The target is a bacterial SnoaL-like domain-containing protein.

Target sequence: MLDAEKRALIERYVRAYNDFNVDAMLATLAPDIRFENYAGEQLTVDSDGIDAFRRLAEQAAAHFRQREQRLLSVSIGPKAALTRVAYRGVLAGPSGDYRSGTVIELEGTTEFTFASGLIAKIVDCS

Starting nanobody, numbered sequentially along the chain: EVQLVESGGGLVQAGDSLRLSCTASGRTSSIYFTAWFRQAPGKEREFVSVISSSNGGTDYADSVRGRFSISADSAKNTVYLQMNSLKPEDTAVYYCAVALNYLPLALVKLGIGLHWGQGTQVTVSS

Co-folded model of the target and the binder:
Amino acid sequence: MLDAEKRALIERYVRAYNDFNVDAMLATLAPDIRFENYAGEQLTVDSDGIDAFRRLAEQAAAHFRQREQRLLSVSIGPKAALTRVAYRGVLAGPSGDYRSGTVIELEGTTEFTFASGLIAKIVDCS
Amino acid sequence: EVQLVESGGGLVQAGDSLRLSCTASGRTSSIYFTAWFRQAPGKEREFVSVISSSNGGTDYADSVRGRFSISADSAKNTVYLQMNSLKPEDTAVYYCAVALNYLPLALVKLGIGLHWGQGTQVTVSS
């Protein structure tokens, strides 16, 4: 894949995320997509395959009535791309000490690995 | 429909150890994360530790890292928090909480998307 193609694929994924369009997110992913979430150096969640990813994506989306990933930087290498991301979400309902409609803001990084013209691995770190 | 019962709190001296237990009942197969939070008098509820049901991955607040250890006994639907080298600043009500729907761990650590227990008091005197 050319660097421009890798960037375009990441932008499609992020746009789909922001539009709550899980089907469009999945269209950017390989059928054997690997997802990992790290807290520091500790792997805390992982999944294999498009069906498992869909379930996680749908559950995560249900917490918010508005959400946005904004790409702060994109660094494209030969086998992977690393992004810094600003997350903003508006809670769909009350949650612990938070009221419905509370705005949550975080920053994190996401690594994308590519195969066969698709995203083959996503690693989220926060 | 998950019920959480915390136990193991009490009054101890600085330097002592305690083990807290959180036993879950009901639809426990839906649990993605089990976490401990604490609330000291006049302070906001804060993250202490979390364990993943899917892969056993753990994380800790910096203030407790190296002193506290989280573990699970899935046969008993019970998560433990081993608290060693207790300090007066560890005095708080400790809450068990579970995530029944997936969301990124960074949000869980903020207390979002959790179902809460009633809490158990830990008091550490100097």

Every structure and effect here is a computed prediction, and none has been confirmed by experiment.

## Variant 1: I112M

In the binder's CDR3, I112 rests against the target's Y98 and I104. Swapped to methionine, it gives a mutant that should bind far less avidly than the baseline, our starting design. The complex can no longer be placed reliably, leaving no new contacts to inspect. Methionine is still hydrophobic, so its longer, more flexible shape may be the problem.

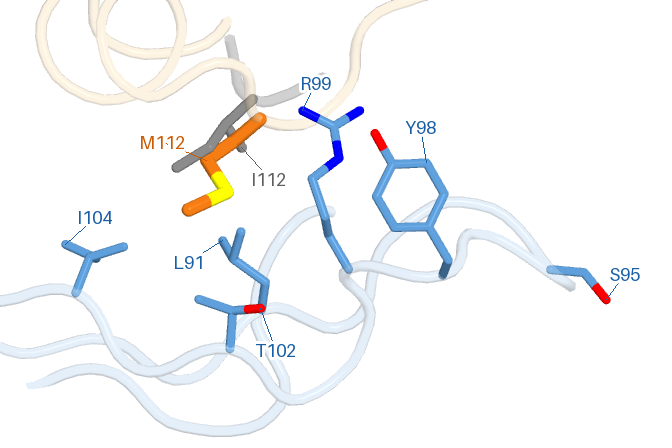
I112M near the target's L91, Y98 and I104, with the old side chain in gray, the new one in orange and target residues in blue. Dashes in these pictures mark polar contacts in a single prediction; the text counts only contacts that most of the models share.

## Variant 2: I112S

This swap puts a small, polar serine in place of the same isoleucine against Y98 and I104. The prediction is a large regression from the baseline, again without a trustworthy binding arrangement. Serine probably offers too little nonpolar surface to cover those target residues. I112 stays.

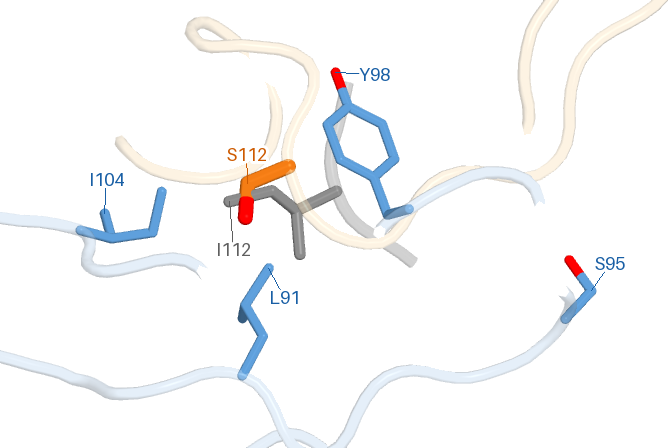
I112S beside the target's L91, S95, Y98 and I104.

## Variant 3: D59T

The binder's D59, in CDR2, leans on the target's A39. With threonine here, the variant is predicted to bind less strongly than the baseline. T59 only grazes A39. That weakened contact may contribute, though the contacts don't reveal whether losing the charge matters too. We keep D59.

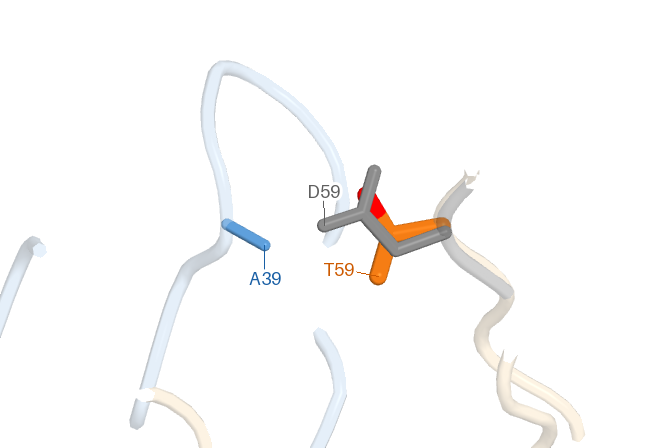
D59T next to the target's A39.

## Variant 4: F33Y, L105I and A106G

The binder's F33, in CDR1, lies against the target's V45. In CDR3, L105 touches the target's T44 and hydrogen-bonds to N37 through its backbone, while A106 just brushes the target's L106 and S126. With tyrosine, isoleucine and glycine in their places, the variant outperforms the baseline in the prediction, and all three swaps carry forward.

Y33 keeps the V45 contact, adds one with T44, and hydrogen-bonds to N37 and T44. I105 retains the backbone bond and now sits against N37 and A39, and G106 makes a backbone hydrogen bond to S126. The binder's Y102 also gains a bond to N37. The added hydroxyl at 33 seems well suited to these polar groups on the target's strands, but no swap is tested alone, so none can take the credit.

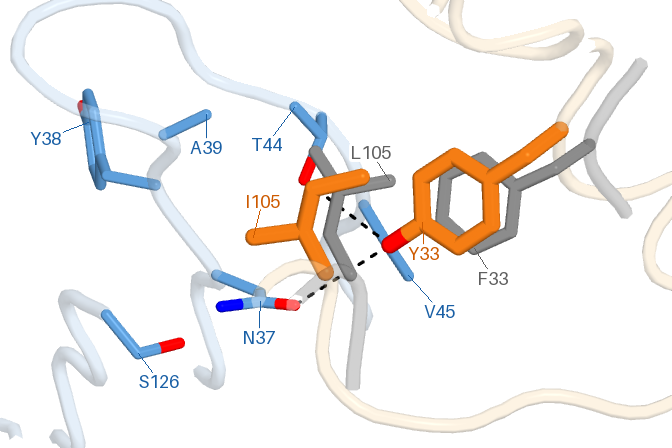
L105I and F33Y among the target's N37, A39, T44 and V45.

## Variant 5: L114F

The binder's L114, in CDR3, makes only glancing contact with the target's S95. The phenylalanine mutant should bind much less avidly than the baseline, so leucine stays.

F114 hardly reaches S95 either, yet elsewhere the binder's Y33 loses its hydrogen bonds to the target's N37 and T44. Local contacts don't explain this. The ring may disturb how CDR3 sits on the nanobody itself.

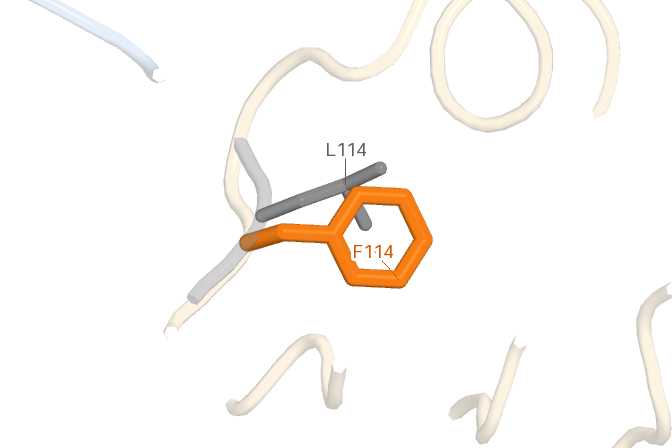
L114F, with no target residue close enough to draw.

## Variant 6: N101T

In the current baseline, the binder's N101 in CDR3 only skims Q59 and H63 on a target helix. Threonine here is a predicted improvement, and joins the baseline.

T101 nestles against Q59 and hydrogen-bonds to H63, while the binder's Y102 gives up its backbone bond to that histidine. Farther off, the binder's T58 gains a backbone bond to the target's Q42, and its L107 meets the target's Y87. The benefit could come from the closer local fit or from these wider adjustments.

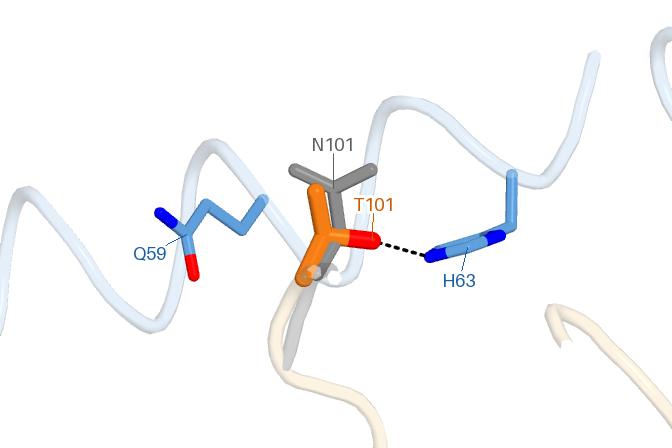
N101T alongside the target's Q59 and H63.

## Variant 7: N55F

The binder's N55, in CDR2, lies along the target's L43 and T44. With phenylalanine instead, the variant is expected to bind about as strongly as the baseline.

The ring extends the contact to V45 and D46, but the binder's S54 loses its hydrogen bond to the backbone of T44. Gain and loss may simply cancel. N55 stays.

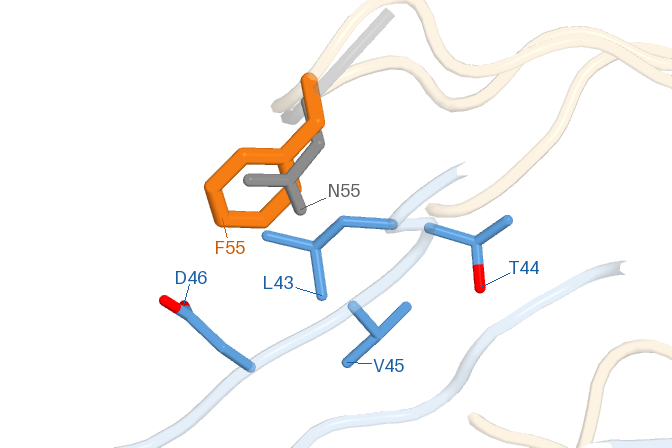
F55 replacing N55 along the target's L43, T44, V45 and D46.

## Variant 8: G57S

Also in CDR2, G57 sits at the fringe of the target's Q42 and L43. The serine variant is predicted to underperform the baseline and is set aside.

Both S57 and the binder's N55 now hydrogen-bond to the backbone of L43. However, N55 no longer lies snugly against L43 and T44, and the binder's T58 loses its backbone bond to Q42. Glycine probably lets this loop follow the target strand in a way serine cannot.

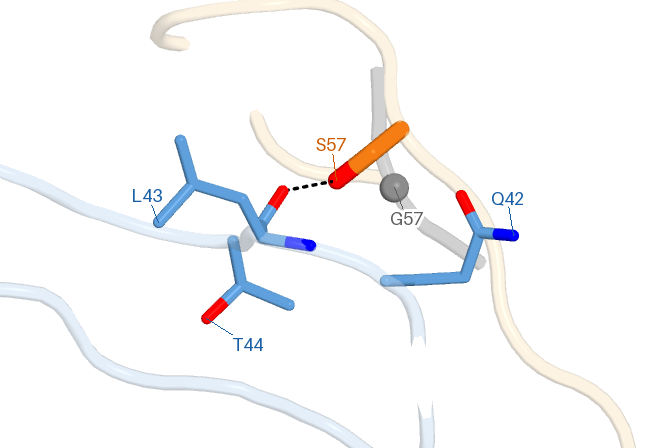
G57S near the target's Q42, L43 and T44.

## Variant 9: T101K

The binder's T101 touches the target's Q59 and hydrogen-bonds to H63. The lysine mutant should bind about as well as the baseline, which keeps its threonine.

K101 makes little contact with either residue, while the binder's Y102 recovers its backbone bond to H63. Threonine's own hydrogen bond therefore looks dispensable, and the contacts don't explain why both threonine and lysine come out ahead of asparagine.

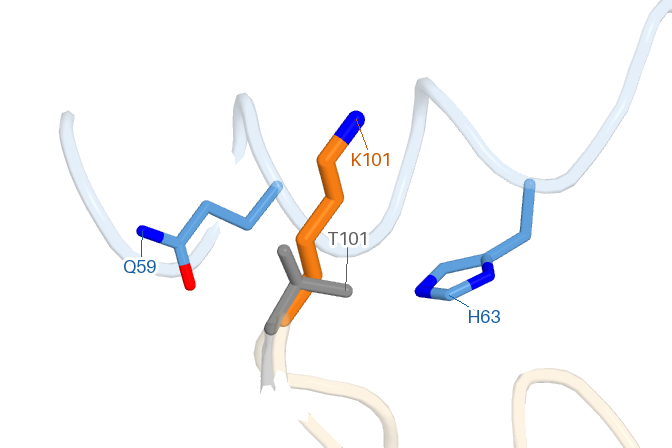
T101K beside the target's Q59 and H63.

## Variant 10: Y32L, I105Y and L107I

The binder's Y32, in CDR1, rests on the target's L56 and Q59 and hydrogen-bonds to Q59. In CDR3, I105 contacts the target's N37 and A39, and L107 contacts its F64, Y87 and L106. Together, these swaps are modelled as a large regression from the baseline, and none is kept.

L32 leaves the helix and only brushes T44 and V45. Y105 keeps the backbone bond to N37, but its ring lands among other target residues, including Y87, L106 and S126, and hydrogen-bonds to T110. I107 trades F64 for the target's I104. The binder's Y33 and S52 lose hydrogen bonds too. The interface appears to rearrange at the expense of established contacts, though we can't tell which swap is responsible.

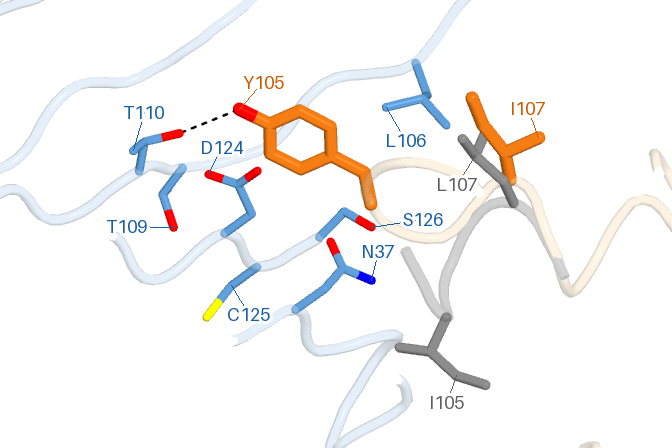
I105Y and L107I near the target's N37, L106, T110 and S126, with the old binder laid onto the new pose.

## Variant 11: L114Y

We return to the binder's L114, with its faint contact to the target's S95. The tyrosine variant is predicted to bind far less strongly than the baseline, so L114 stays.

Y114 is just as peripheral. Despite some new contacts elsewhere, the binder loses the hydrogen bonds from its Y33 to N37 and from its S54 to T44, along with the salt bridge from its framework R45 to the target's D97. Both aromatic swaps at 114 disrupt distant contacts, suggesting an indirect effect on loop shape.

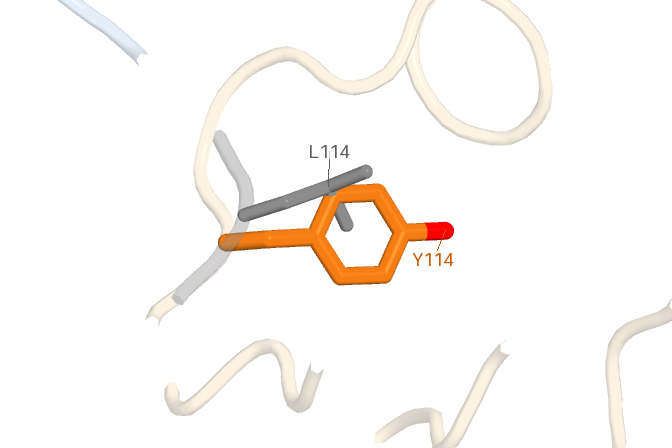
L114Y, with no target residue within drawing range.

## Variant 12: I112V

The binder's I112 still lies against the target's Y98 and I104. Valine, one carbon smaller, outperforms the baseline in the prediction and carries forward.

V112 touches the same residues, so the contacts alone don't explain the gain. Like isoleucine, and unlike methionine or serine, valine is a hydrophobic residue that branches right next to the backbone. It may preserve that shape while fitting a tight space more comfortably.

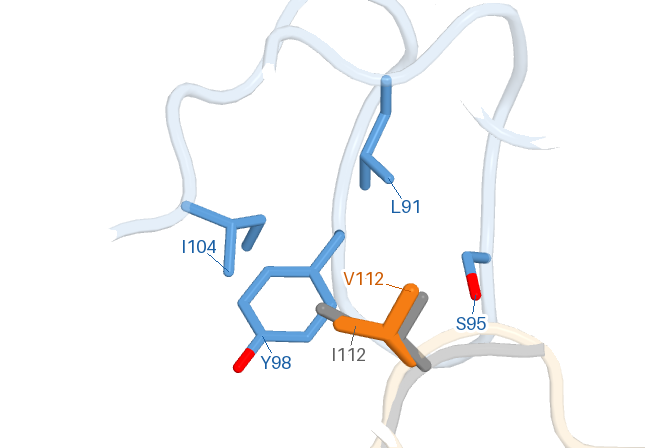
I112V against the target's Y98 and I104, with L91 and S95 nearby.

## Variant 13: G113T

Next along CDR3, G113 hydrogen-bonds through its backbone to the target's S95. The threonine mutant should bind less avidly than the baseline, and we keep glycine.

T113 retains that bond and also touches and hydrogen-bonds to the target's H63. But the binder's V112 loses contact with Y98, and its R45 loses the salt bridge to D97. Making room for a side chain probably shifts the binder against this target loop.

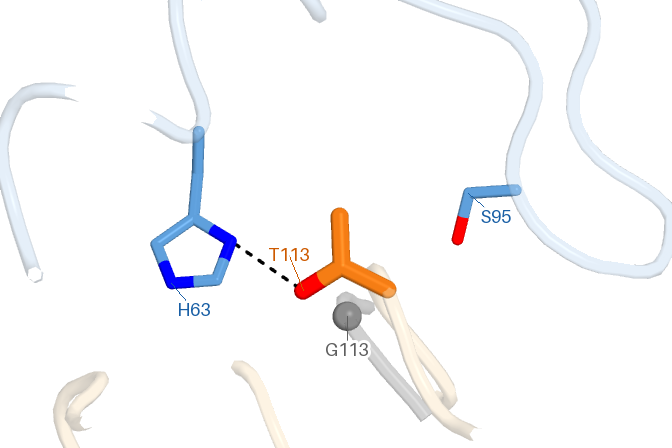
G113T near the target's H63 and S95.

## Variant 14: G113N

Here asparagine replaces the same glycine, whose backbone bonds to the target's S95. The predicted result is a large regression from the baseline, so G113 stays.

N113 keeps the backbone bond and adds hydrogen bonds to H63 and S95, while the binder's T58 loses its bond to the target's Q42. As with threonine, extra hydrogen bonds don't pay off. The position may need glycine's small size or backbone freedom.

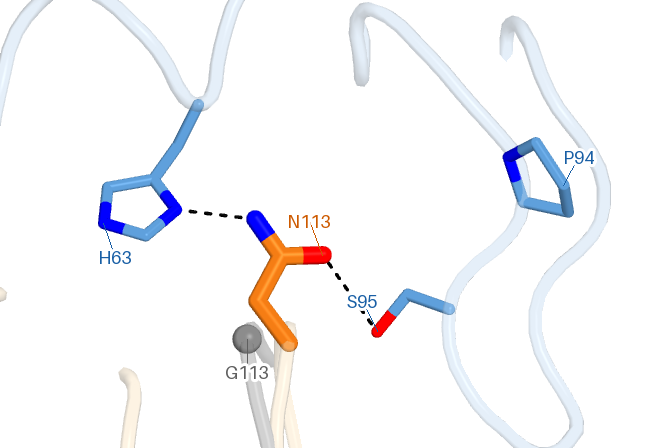
G113N among the target's H63, P94 and S95.

## Variant 15: V112L

The binder's V112 sits against the target's Y98 and I104. With leucine there, the variant is expected to bind much less strongly than the baseline, and valine stays.

L112 holds those contacts and also reaches the target's L91, but the binder's T58 loses its bond to Q42. Leucine is the same size as isoleucine but branches farther from the backbone. Taken together, the swaps at 112 suggest that a compact hydrophobic shape matters more than reach.

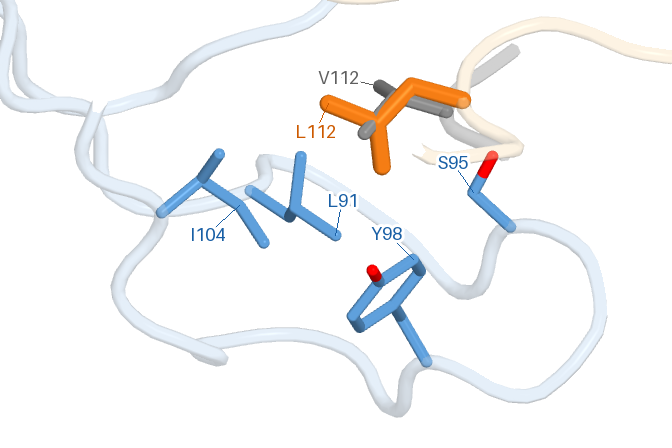
V112L beside the target's L91, S95, Y98 and I104.

## Variant 16: Y102R

The binder's Y102, in CDR3, lies between the target's strands and helix, touching F35, V45, L56, Q59 and A60. It hydrogen-bonds to N37 and, through its backbone, to Q59 and A60. The arginine variant is predicted to fall far short of the baseline and is dropped.

No dependable model of the complex emerges. A flexible, charged side chain is probably a poor substitute for an aromatic ring in this largely nonpolar pocket.

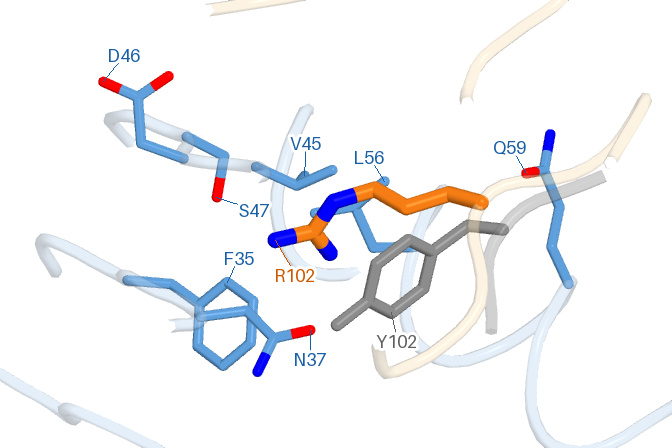
Y102R near the target's F35, N37, V45, L56 and Q59, with the variant laid onto the earlier design's pose.

## Variant 17: Y102M, I105M and G106S

These CDR3 swaps replace Y102 in its pocket, I105 against the target's N37 and A39, and G106 with its backbone bond to the target's S126. The mutant should bind far less avidly than the baseline, which stands.

Again, the binder's position is too uncertain to read contacts from. Losing the tyrosine ring is a plausible cause, given Y102R, but the other swaps could also contribute.

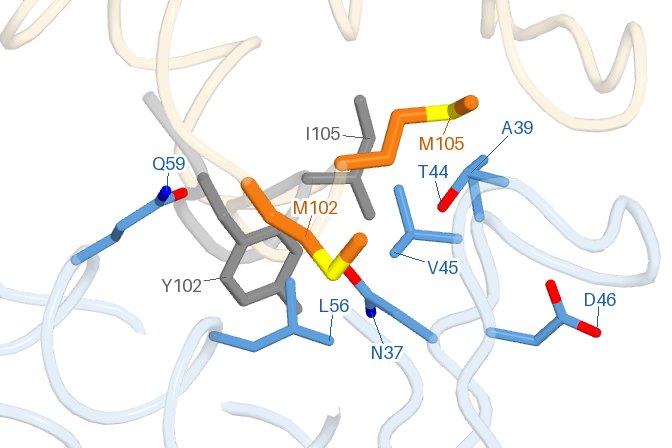
Y102M and I105M near the target's N37, A39, V45 and L56, with the variant laid onto the earlier design's pose.

## What this target wants

The best design is variant 12, which carries F33Y, N101T, L105I, A106G and I112V. Its interface is modelled with confidence, and it is predicted to bind far better than the starting nanobody.

Final sequence: EVQLVESGGGLVQAGDSLRLSCTASGRTSSIYYTAWFRQAPGKEREFVSVISSSNGGTDYADSVRGRFSISADSAKNTVYLQMNSLKPEDTAVYYCAVALTYLPIGLVKLGVGLHWGQGTQVTVSS

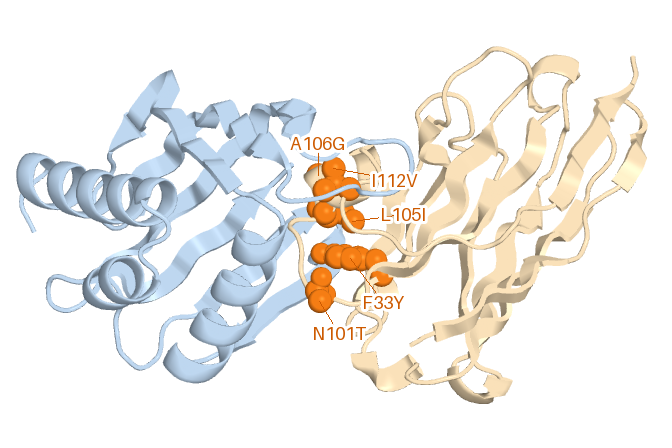
The whole final complex, with the target in pale blue, the binder in pale orange and side chains that differ from the start as orange spheres.

The predictions favor an interface led by CDR3. They point to tyrosine at binder position 102, filling the pocket around the target's F35, V45 and L56. At 112, against the target's Y98 and I104, they prefer a compact hydrophobic residue branched near the backbone: valine first, then isoleucine.

The binder's Y33, I105 and G106 are favored as a set, supplying hydrogen bonds to the target's N37, T44 and S126. Its Y32 and L107 add contact with the target's helix and with F64 and L106, respectively, though neither is tested alone. Aspartate beats threonine at binder position 59, and there is some latitude at 55 (asparagine or phenylalanine) and 101 (threonine or lysine).

The predictions argue against replacing the binder's Y102, adding side chains at G57 or G113, putting an aromatic ring at 114, or using methionine, serine or leucine at 112. Above all, they favor preserving the fit of the loops, since a new contact here often comes at the cost of an existing one.